# Side-chain swaps in a nanobody against a response regulator domain

The target is a response regulatory domain-containing protein from the Rhizobium/Agrobacterium group: MDIDVQKDRTIVAIAADDAMLRSLAFALGVEGFHVLGCASWRAARPLIAGSVCVIVDVDICRKDADARRSLEDSANRIIVLTDGMPSPEAARNHRLVAKPLEGSDILAEVDRFRRALGTNT

The starting binder is a nanobody of 113 residues: EVQLVESGGGVVQPGGSLRLSCVASRISYFLFASAWYRQTPGNQRDWLATISFNFDPVYADSVKGRFTVSRDNAKNTVYLQMNSLRPEDTALYYCRDYRSDYWGQGTLVTVSS

In silico complex, binder last:
């Protein structure tokens, strides 16, 4: 394990846009979450197992085949940030949150995974 | 896009102290987490500490109370203050930027009498 994390508080956020990563880190940090911001799926991969969930920009899923393969696994705890364009790669087993982000929308989805983690572990 | 350079390693006696530095070229805001790891020959890198702007530093049990991670945003630098050093702390020490999964080249710490 790459980090000794409190799994119920750690979130991995993946986007190429640093402003998006900053916004997620700030909004979720106010609620007590430890946000690890990554610019690519490759950078995030070793961190995923130690997290409550992954929040990934749909643009990452569009360009990274490993990210798309990870979306196929329903055991992965992934929230995809959508841009309103058709995104077949994002439609399956994962929670969707549309951009531009509102803090309450993303918090609700994160809390859903945190509660599931406590009941299923 | 991110370059990390560790420094501050050296030879120190048991019970001594060292301060390691990790200078980053592009992460002056430190919105992203940075971490310290160490590695001995033949082993995986061991996580030691993580620092970010949005949560208090987190430490591995093996170093809690002896090591302190800190940050100077004006210098784009993350530090590891290592106190009460022991021979088992001998290792190659790395810093890591989680944003890009970029690692430095490492700085060697040797604790011996």
């Amino acid at each position: 394990m790459d980090i000794d994390v409190q799994k119920d508080r750690t979130i991995v956020a993946i986007a190429a846009d640093d402003a998006m990563l900053r916004s997620l880190a700030f909004a979720l940090g106010v609620e007590g979450f430890h946000v690890l911001g990554c610019a690519s799926w490759r950078a995030a991969r070793p961190l995923i197992a130690g997290s409550v969930c992954v929040i990934v920009d749909v643009d990452i899923c569009r360009k990274d085949a490993d990210a798309r393969r990870s979306l196929e696994d329903s055991a992965n705890r992934i929230i995809v940030l959508t841009d309103g364009m058709p995104s077949p790669e994002a439609a399956r087993n994962h929670r969707l949150v549309a951009k531009p982000l509102e803090g309450s929308d993303i918090l609700a989805e994160v809390d859903r995974f945190r509660r599931a983690l406590g009941t299923n572990t | 896009e991110v370059q990390l350079v560790e420094s501050g390693g050296g030879v120190v006696q048991p019970g001594g102290s060292l301060r390691l530095s990790c200078v980053a070229s592009r992460i002056s805001y430190f919105l992203f987490a940075s971490a310290w790891y160490r590695q001995t020959p033949g082993n995986q890198r061991d996580w030691l500490a993580t620092i970010s702007f949005n949560f208090d530093p987190v430490y591995a049990d093996s170093v809690k109370g002896r090591f302190t991670v800190s940050r100077d945003n004006a210098k784009n630098t993350v530090y590891l203050q290592m106190n009460s050093l022991r021979p088992e702390d001998t290792a190659l020490y790395y810093c890591r930027d989680y944003r890009s999964d970029y690692w430095g080249q490492g700085t060697l710490v040797t604790v011996s009498s």

The site on the target spans the N-terminal segment, a helix bearing Asp18, Leu21, Arg22 and Ala25, the strand from His34 to Cys38, and a further helix bearing Ala43 and Leu47. The nanobody meets it with its three binding loops, CDR1 to CDR3, and framework residue Trp47. Numbering is sequential along each chain rather than by an antibody scheme, and residues below are the binder's unless assigned to the target.

All structures and binding effects here are computed, not measured, and may be mistaken.

## Variant 1: phenylalanine 32 to tyrosine

Phe32 in CDR1 rests against the target's Asp18, Leu21 and Gly37. With tyrosine in its place, predicted binding is weaker than for the starting design. No reliable pose emerges, perhaps because the added hydroxyl lacks room or a partner.

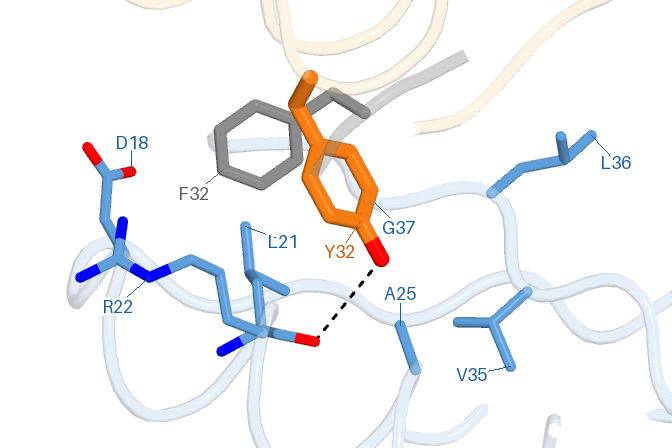
Phenylalanine 32 to tyrosine near target Asp18, Leu21 and Gly37, with the old side chain gray, the new one orange and target residues blue. Here and below, any dashes link polar atoms that lie close in one sampled model; the description keeps to bonds found in a majority of the models.

## Variant 2: serine 52 to tyrosine

Ser52 in CDR2 only grazes the target's Val35. Applied to the starting design, tyrosine here is predicted to disfavor binding. The binder's placement becomes uncertain, and the large ring may crowd the target's strand.

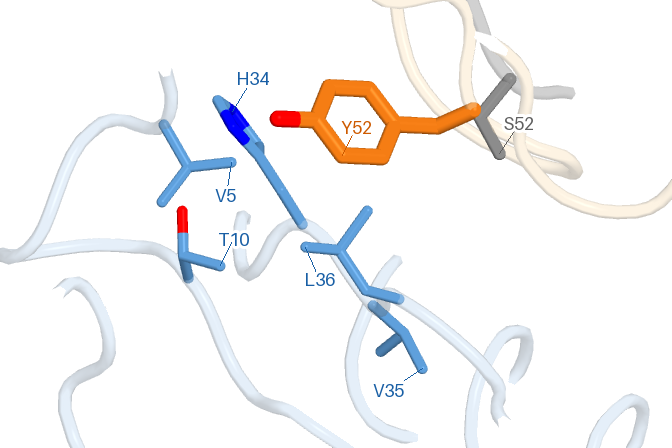
Serine 52 to tyrosine near target His34, Val35 and Leu36.

## Variant 3: leucine 31 to isoleucine, phenylalanine 55 to tryptophan, valine 58 to isoleucine

Leu31 in CDR1 contacts the target's Arg22. In CDR2, Phe55 lies on the target's His34 and Leu36, while Val58 brushes that histidine. Carrying these swaps, the binder improves in predicted binding and becomes the best design so far.

Ile58 reaches the target's Ile3, Trp55 keeps its predecessor's partners, and Ile31 only skims the target's Asp18 and Arg22. Phe32 trades target Gly37 for Arg22, and Arg96 loses its salt bridge to target Asp2. The new hydrophobic contact at 58 may help, but no swap can be credited individually.

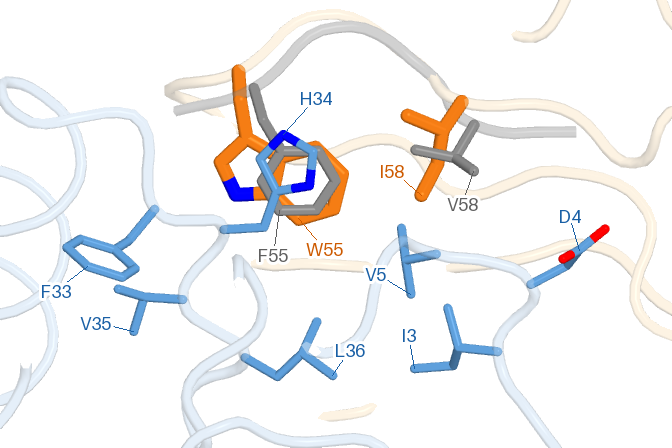
Phenylalanine 55 to tryptophan and valine 58 to isoleucine near target Ile3, His34 and Leu36.

## Variant 4: asparagine 54 to glycine, serine 100 to tyrosine, aspartate 101 to serine

Asn54 in CDR2 hydrogen-bonds to the backbone of the target's Ala25. In CDR3, Asp101 rests on the target's Ala43, which Ser100 just reaches. With these swaps in place, modelled binding is far weaker than for the best design so far, and no dependable pose remains. Glycine cannot make the side-chain hydrogen bond, one possible cost among several.

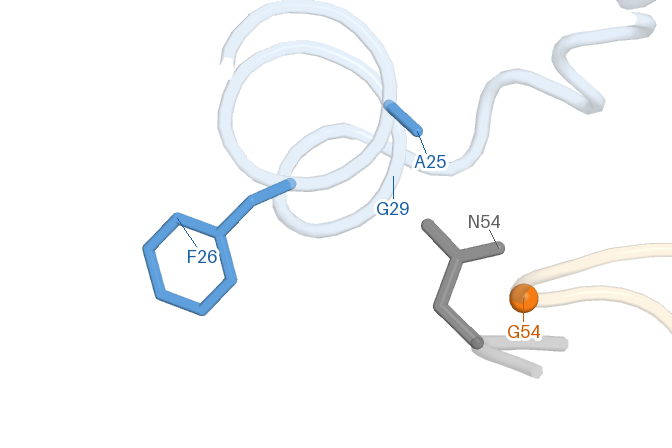
Asparagine 54 to glycine near target Ala25, Phe26 and Gly29.

## Variant 5: serine 52 to aspartate

Ser52 now has no consistent contact with the target. Applied to the best design so far, aspartate is predicted to disfavor binding strongly. The complex has no settled arrangement. A charge may be hard to accommodate in these surroundings, though no lost contact explains the result.

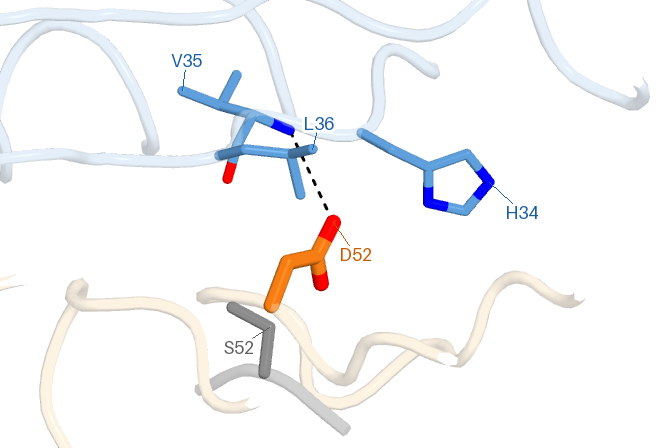
Serine 52 to aspartate near target His34, Val35 and Leu36.

## Variant 6: phenylalanine 32 to tyrosine, alanine 33 to valine, arginine 96 to lysine

Phe32 lies against the target's Asp18, Leu21 and Arg22, and neighboring Ala33 grazes the target's Leu36. Arg96 in CDR3 contacts the target's Met1. Carrying these swaps, the binder is greatly impaired in predicted binding and cannot be placed reliably. Tyr32 was already unfavorable alone, so it probably contributes.

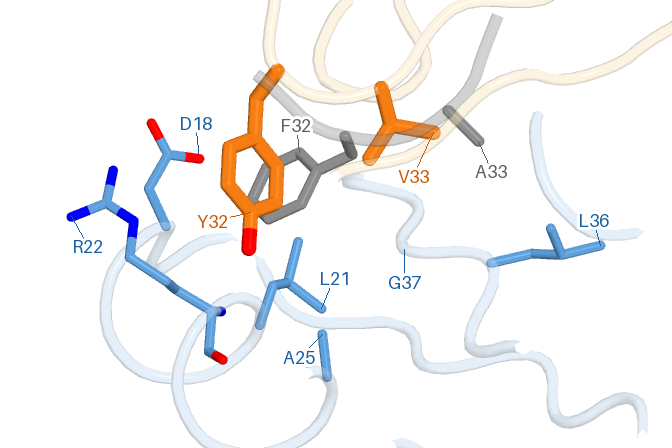
Phenylalanine 32 to tyrosine and alanine 33 to valine near target Leu21, Arg22 and Leu36.

## Variant 7: serine 28 to asparagine, tryptophan 55 to phenylalanine, tyrosine 98 to glutamate

Ser28 in CDR1 has no regular partner. Trp55 covers the target's His34 and Leu36, and Tyr98 in CDR3 sits on the target's Leu36 and Leu47. With these swaps in place, expected binding is much weaker, with no trustworthy pose. Putting a carboxylate against leucines is a plausible cause, though it is not tested alone.

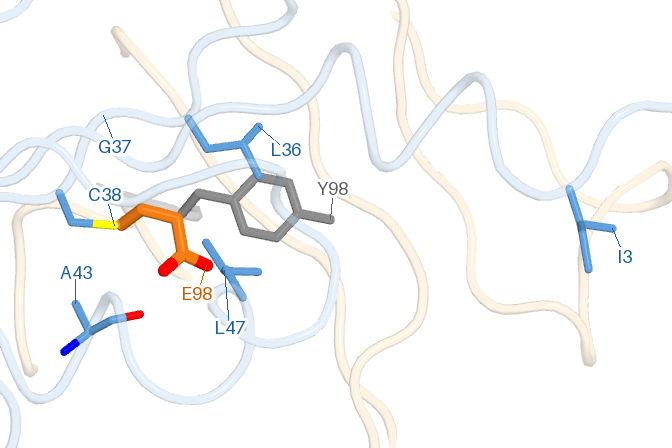
Tyrosine 98 to glutamate near target Leu36, Ala43 and Leu47.

## Variant 8: tryptophan 55 to tyrosine, isoleucine 58 to leucine, arginine 96 to tryptophan

Trp55 meets the target's His34 and Leu36, Ile58 the target's Ile3, and Arg96 the target's Met1. Applied to the best design so far, these swaps heavily disfavor computed binding. The pose is unresolved. Reshaping side chains along the target's N-terminal segment may spoil the fit, but the effects cannot be separated.

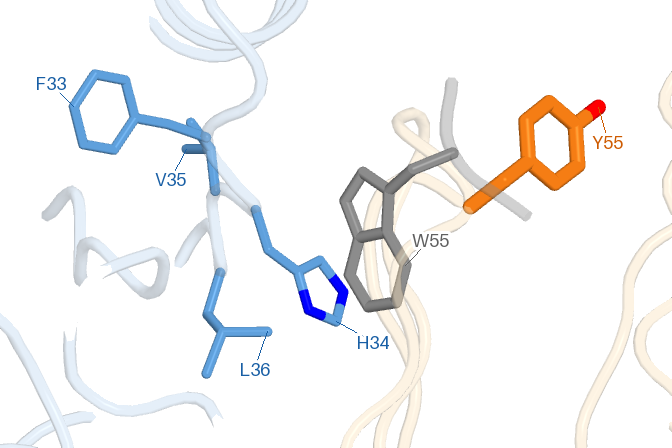
Tryptophan 55 to tyrosine near target His34 and Leu36.

## Variant 9: phenylalanine 32 to tyrosine, tryptophan 55 to leucine, isoleucine 58 to tyrosine

Phe32 faces the target's helix at Leu21, Trp55 its strand at His34, and Ile58 its Ile3. Carrying these swaps, the binder is severely impaired in modelled binding, and its position is undefined. Tyr32 is again a suspect, and a ring at 58 may fit less well than isoleucine.

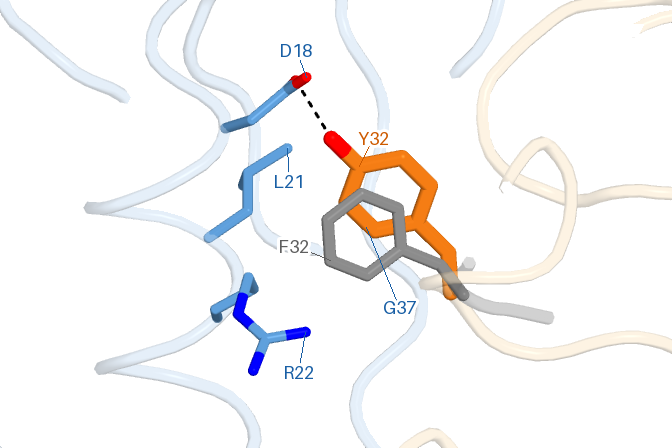
Phenylalanine 32 to tyrosine near target Asp18, Leu21, Arg22 and Gly37.

## Variant 10: threonine 50 to glutamine, arginine 99 to lysine, aspartate 101 to asparagine

Thr50 in CDR2 brushes the target's Ile3, and Asp101 contacts the target's Ala43. Arg99 in CDR3 forms a salt bridge with the target's Asp18 and pairs backbones with its Ala39. With these swaps in place, predicted binding is far weaker, and no credible pose appears. Lysine keeps the charge but lacks arginine's reach and forked hydrogen bonding, which may matter here.

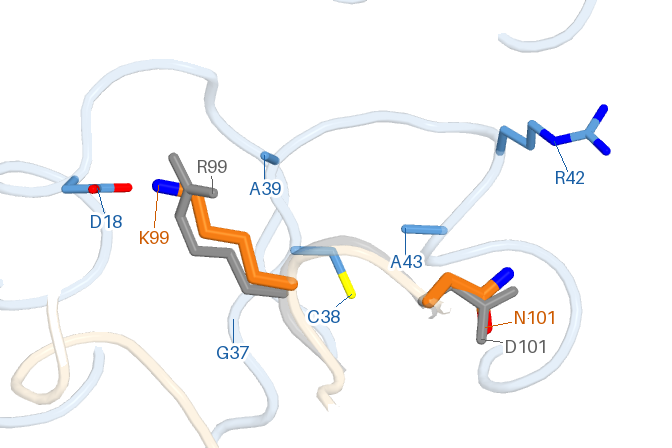
Arginine 99 to lysine and aspartate 101 to asparagine, laid onto the earlier design's pose near target Asp18, Ala39 and Ala43.

## Variant 11: phenylalanine 32 to valine, asparagine 54 to glycine, tryptophan 55 to tyrosine

Phe32 and Asn54 both meet the target's helix, around Leu21 and Ala25 respectively, while Trp55 lies on its strand. Applied to the best design so far, these swaps are predicted to disfavor binding sharply. The binder finds no definite position, possibly because two side chains facing the helix shrink at once.

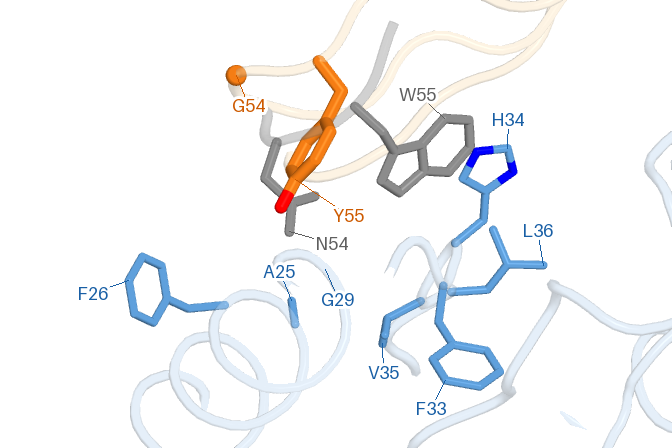
Tryptophan 55 to tyrosine and asparagine 54 to glycine, laid onto the earlier design's pose near target Ala25, His34 and Leu36.

## Variant 12: serine 28 to glycine, asparagine 54 to isoleucine, arginine 96 to lysine

Ser28 makes no lasting contact, Asn54 bonds to the backbone of target Ala25, and Arg96 touches target Met1. Carrying these swaps, the binder is much impaired in expected binding, with no reliable pose. Isoleucine cannot replace the amide's hydrogen bond, which may be part of the reason.

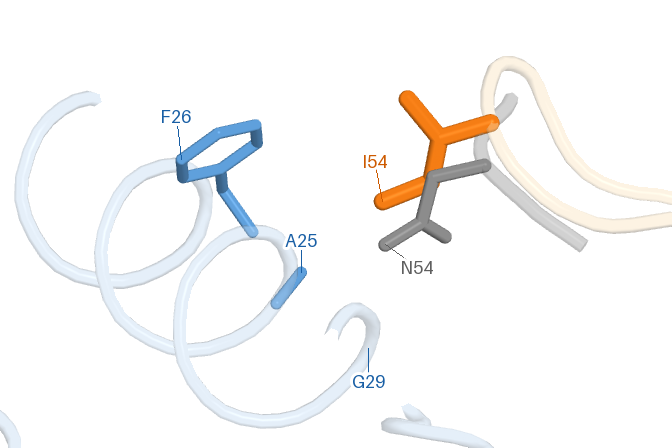
Asparagine 54 to isoleucine, laid onto the earlier design's pose near target Ala25, Phe26 and Gly29.

## Variant 13: phenylalanine 30 to serine, serine 52 to aspartate, serine 100 to tyrosine

Neither Phe30 in CDR1 nor Ser52 touches the target consistently, and Ser100 only skims the target's Ala43. With these swaps in place, predicted binding is stronger, and all three carry forward into a new best design so far.

Asp52 rests against the target's His34 and hydrogen-bonds to it. Ser30 grazes target Arg22, and Tyr100 grazes target Asp18, Ala39 and Ala43. Elsewhere, Ile31 gains target Arg22 and Ala25, and Ala33 gains target Leu36. Trp55 leaves that leucine, Phe53 leaves target Ala25, and Asn54 loses its hydrogen bond.

Aspartate 52 alone was strongly unfavorable, so its effect depends on one or both companion swaps. They may shift the loops enough for the carboxylate to find a partner.

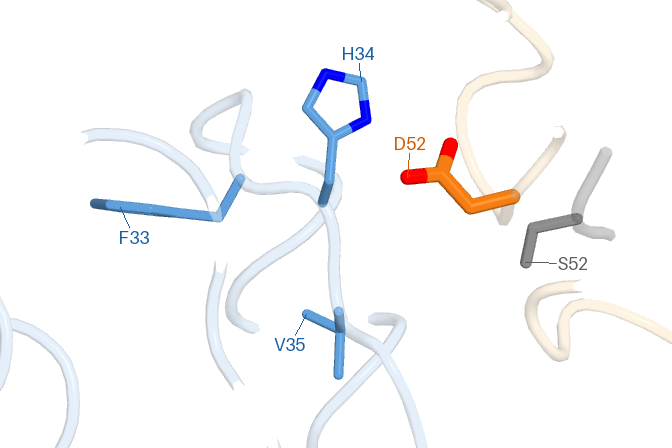
Serine 52 to aspartate near target Phe33, His34 and Val35.

## Variant 14: aspartate 101 to serine

Asp101 now contacts the target's Ala43 and forms a salt bridge with its Arg42. Applied to the best design so far, serine strongly disfavors predicted binding, leaving the pose uncertain. A short, neutral side chain cannot keep that charge pairing, which probably matters in this arrangement.

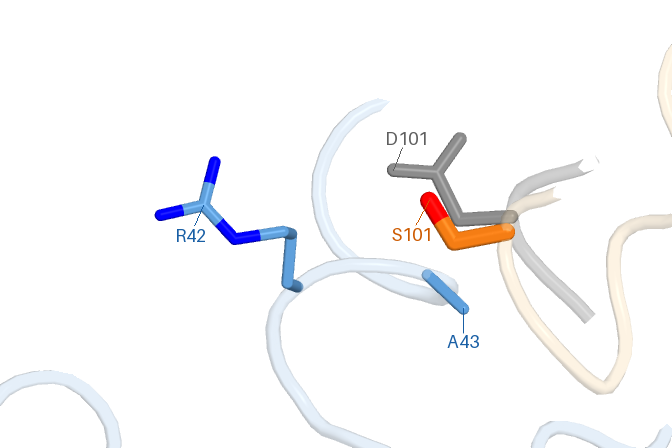
Aspartate 101 to serine near target Arg42 and Ala43.

## Variant 15: isoleucine 31 to leucine, alanine 33 to tryptophan, aspartate 52 to leucine

Ile31 lies along the target's Arg22, Ala25 and Phe26. Ala33 meets the target's Leu36, and Asp52 bonds to its His34. Carrying these swaps, the binder is greatly impaired in computed binding and has no clear placement. Tryptophan may be too bulky beside the strand, and leucine 52 cannot supply the hydrogen bond.

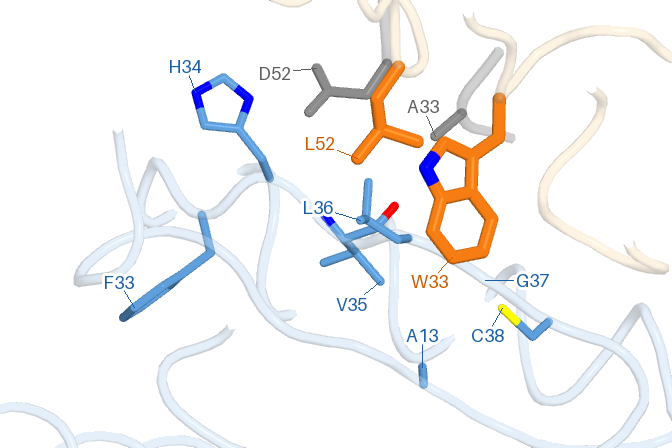
Alanine 33 to tryptophan and aspartate 52 to leucine, laid onto the earlier design's pose near target His34, Val35 and Leu36.

## Variant 16: alanine 33 to isoleucine, aspartate 56 to tyrosine, arginine 96 to proline

Ala33 touches target Leu36, and Asp56 in CDR2 brushes target His34. Arg96 now hydrogen-bonds to the backbone of target Ala43. With these swaps in place, modelled binding is far weaker, with no convincing pose. Extra bulk at 33 may again crowd the strand, while proline removes a hydrogen bond and could distort the base of CDR3.

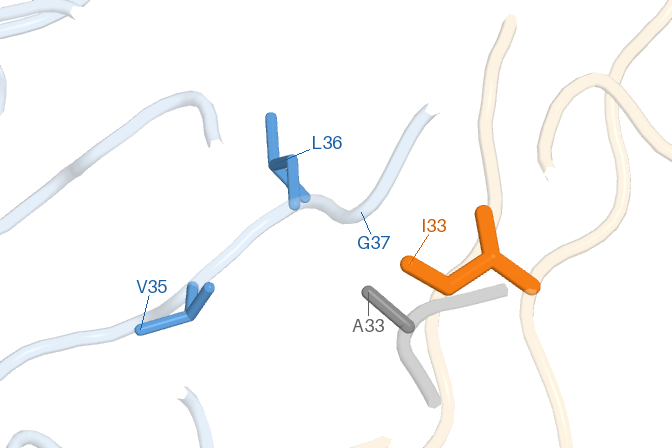
Alanine 33 to isoleucine near target Val35, Leu36 and Gly37.

## Variant 17: tryptophan 55 to glycine

Trp55 no longer has a steady partner on the target. Applied to the best design so far, glycine is predicted to favor binding, and the swap is kept.

Gly55 has no regular contact either, but Phe53 in CDR2 gains the target's Leu21, Arg22 and Ala25. Ile31 gives up target Arg22 and Ala25, and Phe32 gives up target Leu21. The benefit appears indirect: replacing an idle ring with flexible glycine may let CDR2 seat Phe53 against the helix. Earlier swaps at 55 came in groups, while tryptophan still touched the target.

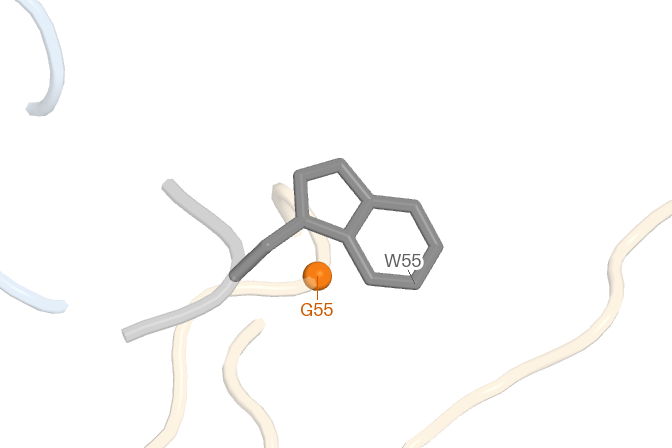
Tryptophan 55 to glycine, with no target residue near enough to draw.

## Variant 18: alanine 33 to serine, asparagine 54 to glycine, aspartate 101 to serine

Ala33 skims the target's strand from Val35 to Gly37. Asn54 once more bonds to the backbone of target Ala25, and Asp101 rests on target Ala43. Carrying these swaps, the binder is impaired in predicted binding relative to the best design so far.

Ser33 contacts target Leu36 and hydrogen-bonds to the backbone of target Gly37. Ser101 still meets target Ala43, but Gly54 loses steady contact. The new bond apparently does not repay the changes at 54 and 101.

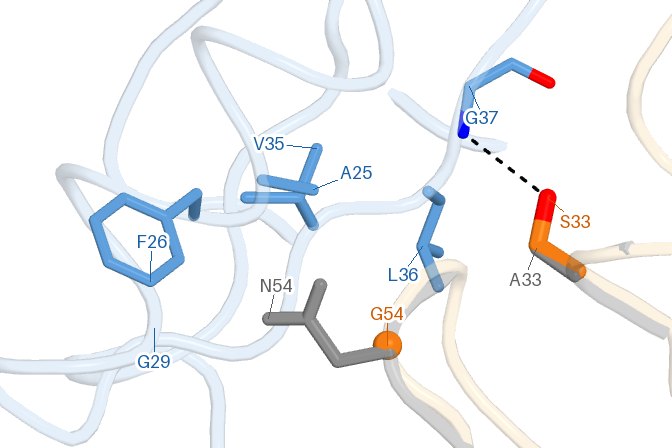
Alanine 33 to serine and asparagine 54 to glycine near target Ala25, Leu36 and Gly37.

## Variant 19: isoleucine 58 to tryptophan, tyrosine 100 to asparagine, aspartate 101 to glutamate

Ile58 sits among the target's Ile3, Gln6 and His34. Tyr100 and Asp101 rest on the target's Ala39 and Ala43, respectively. With these swaps in place, expected binding is much weaker than for the best design so far.

Trp58 touches target Ile3, Asp4 and His34, but Trp47 loses target Val5 and Thr50 loses target Ile3. Asn100 and Glu101 make only glancing contacts. The large ring may displace the target's N-terminal segment while CDR3 loosens.

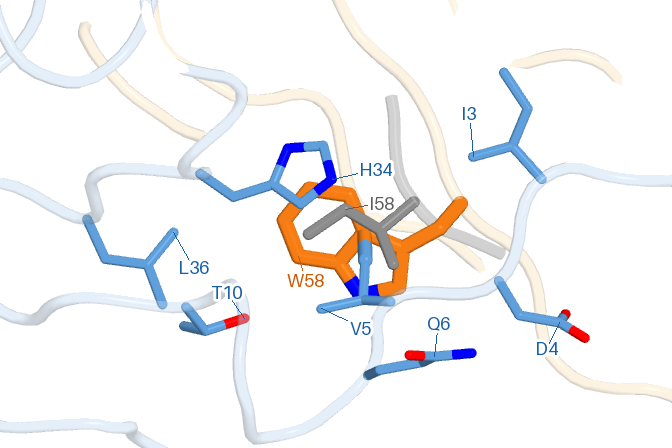
Isoleucine 58 to tryptophan near target Ile3, Asp4, Val5 and His34.

## The final design

Variant 17 is the best design overall: EVQLVESGGGVVQPGGSLRLSCVASRISYSIFASAWYRQTPGNQRDWLATIDFNGDPIYADSVKGRFTVSRDNAKNTVYLQMNSLRPEDTALYYCRDYRYDYWGQGTLVTVSS

It differs from the start by Ser30, Ile31, Asp52, Gly55, Ile58 and Tyr100. Its predicted binding is far better, and its interface is modelled with confidence.

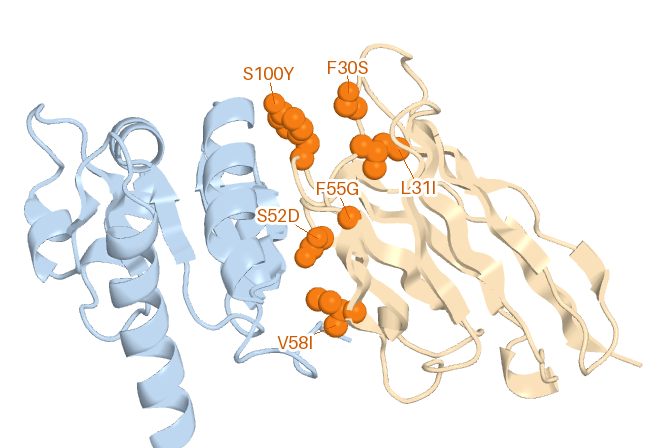
The final complex, with the target pale blue, the binder pale orange and side chains that differ from the start as orange spheres.

## What the predictions favor against this target

The predictions favor a binder that pairs backbones with the target's exposed strand and covers the hydrophobic surfaces beside it. Phe53 bonds through its backbone to target Val35 and also contacts target Leu21, Arg22 and Ala25. Arg99 bonds likewise to target Gly37 and Ala39, and forms a salt bridge with target Asp18.

Aromatic rings at 98 and 100 cover the target's Leu36, Leu47 and Ala39. Trp47, Thr50 and Ile58 gather around the target's Ile3. Polar side chains complete the modelled fit: Asn54 at the backbone of target Ala25, Asp101 beside target Ala43, and Asp52 at target His34, the last favored only after arriving with Ser30 and Tyr100. Glycine suits position 55 once a ring there has lost its contacts.

Swaps tested alone argue against tyrosine at 32 or 52 and serine at 101. Grouped swaps suggest, less firmly, avoiding bulk at 33, rings at 58, a negative charge at 98, and replacement of Asn54, Arg96 or Arg99.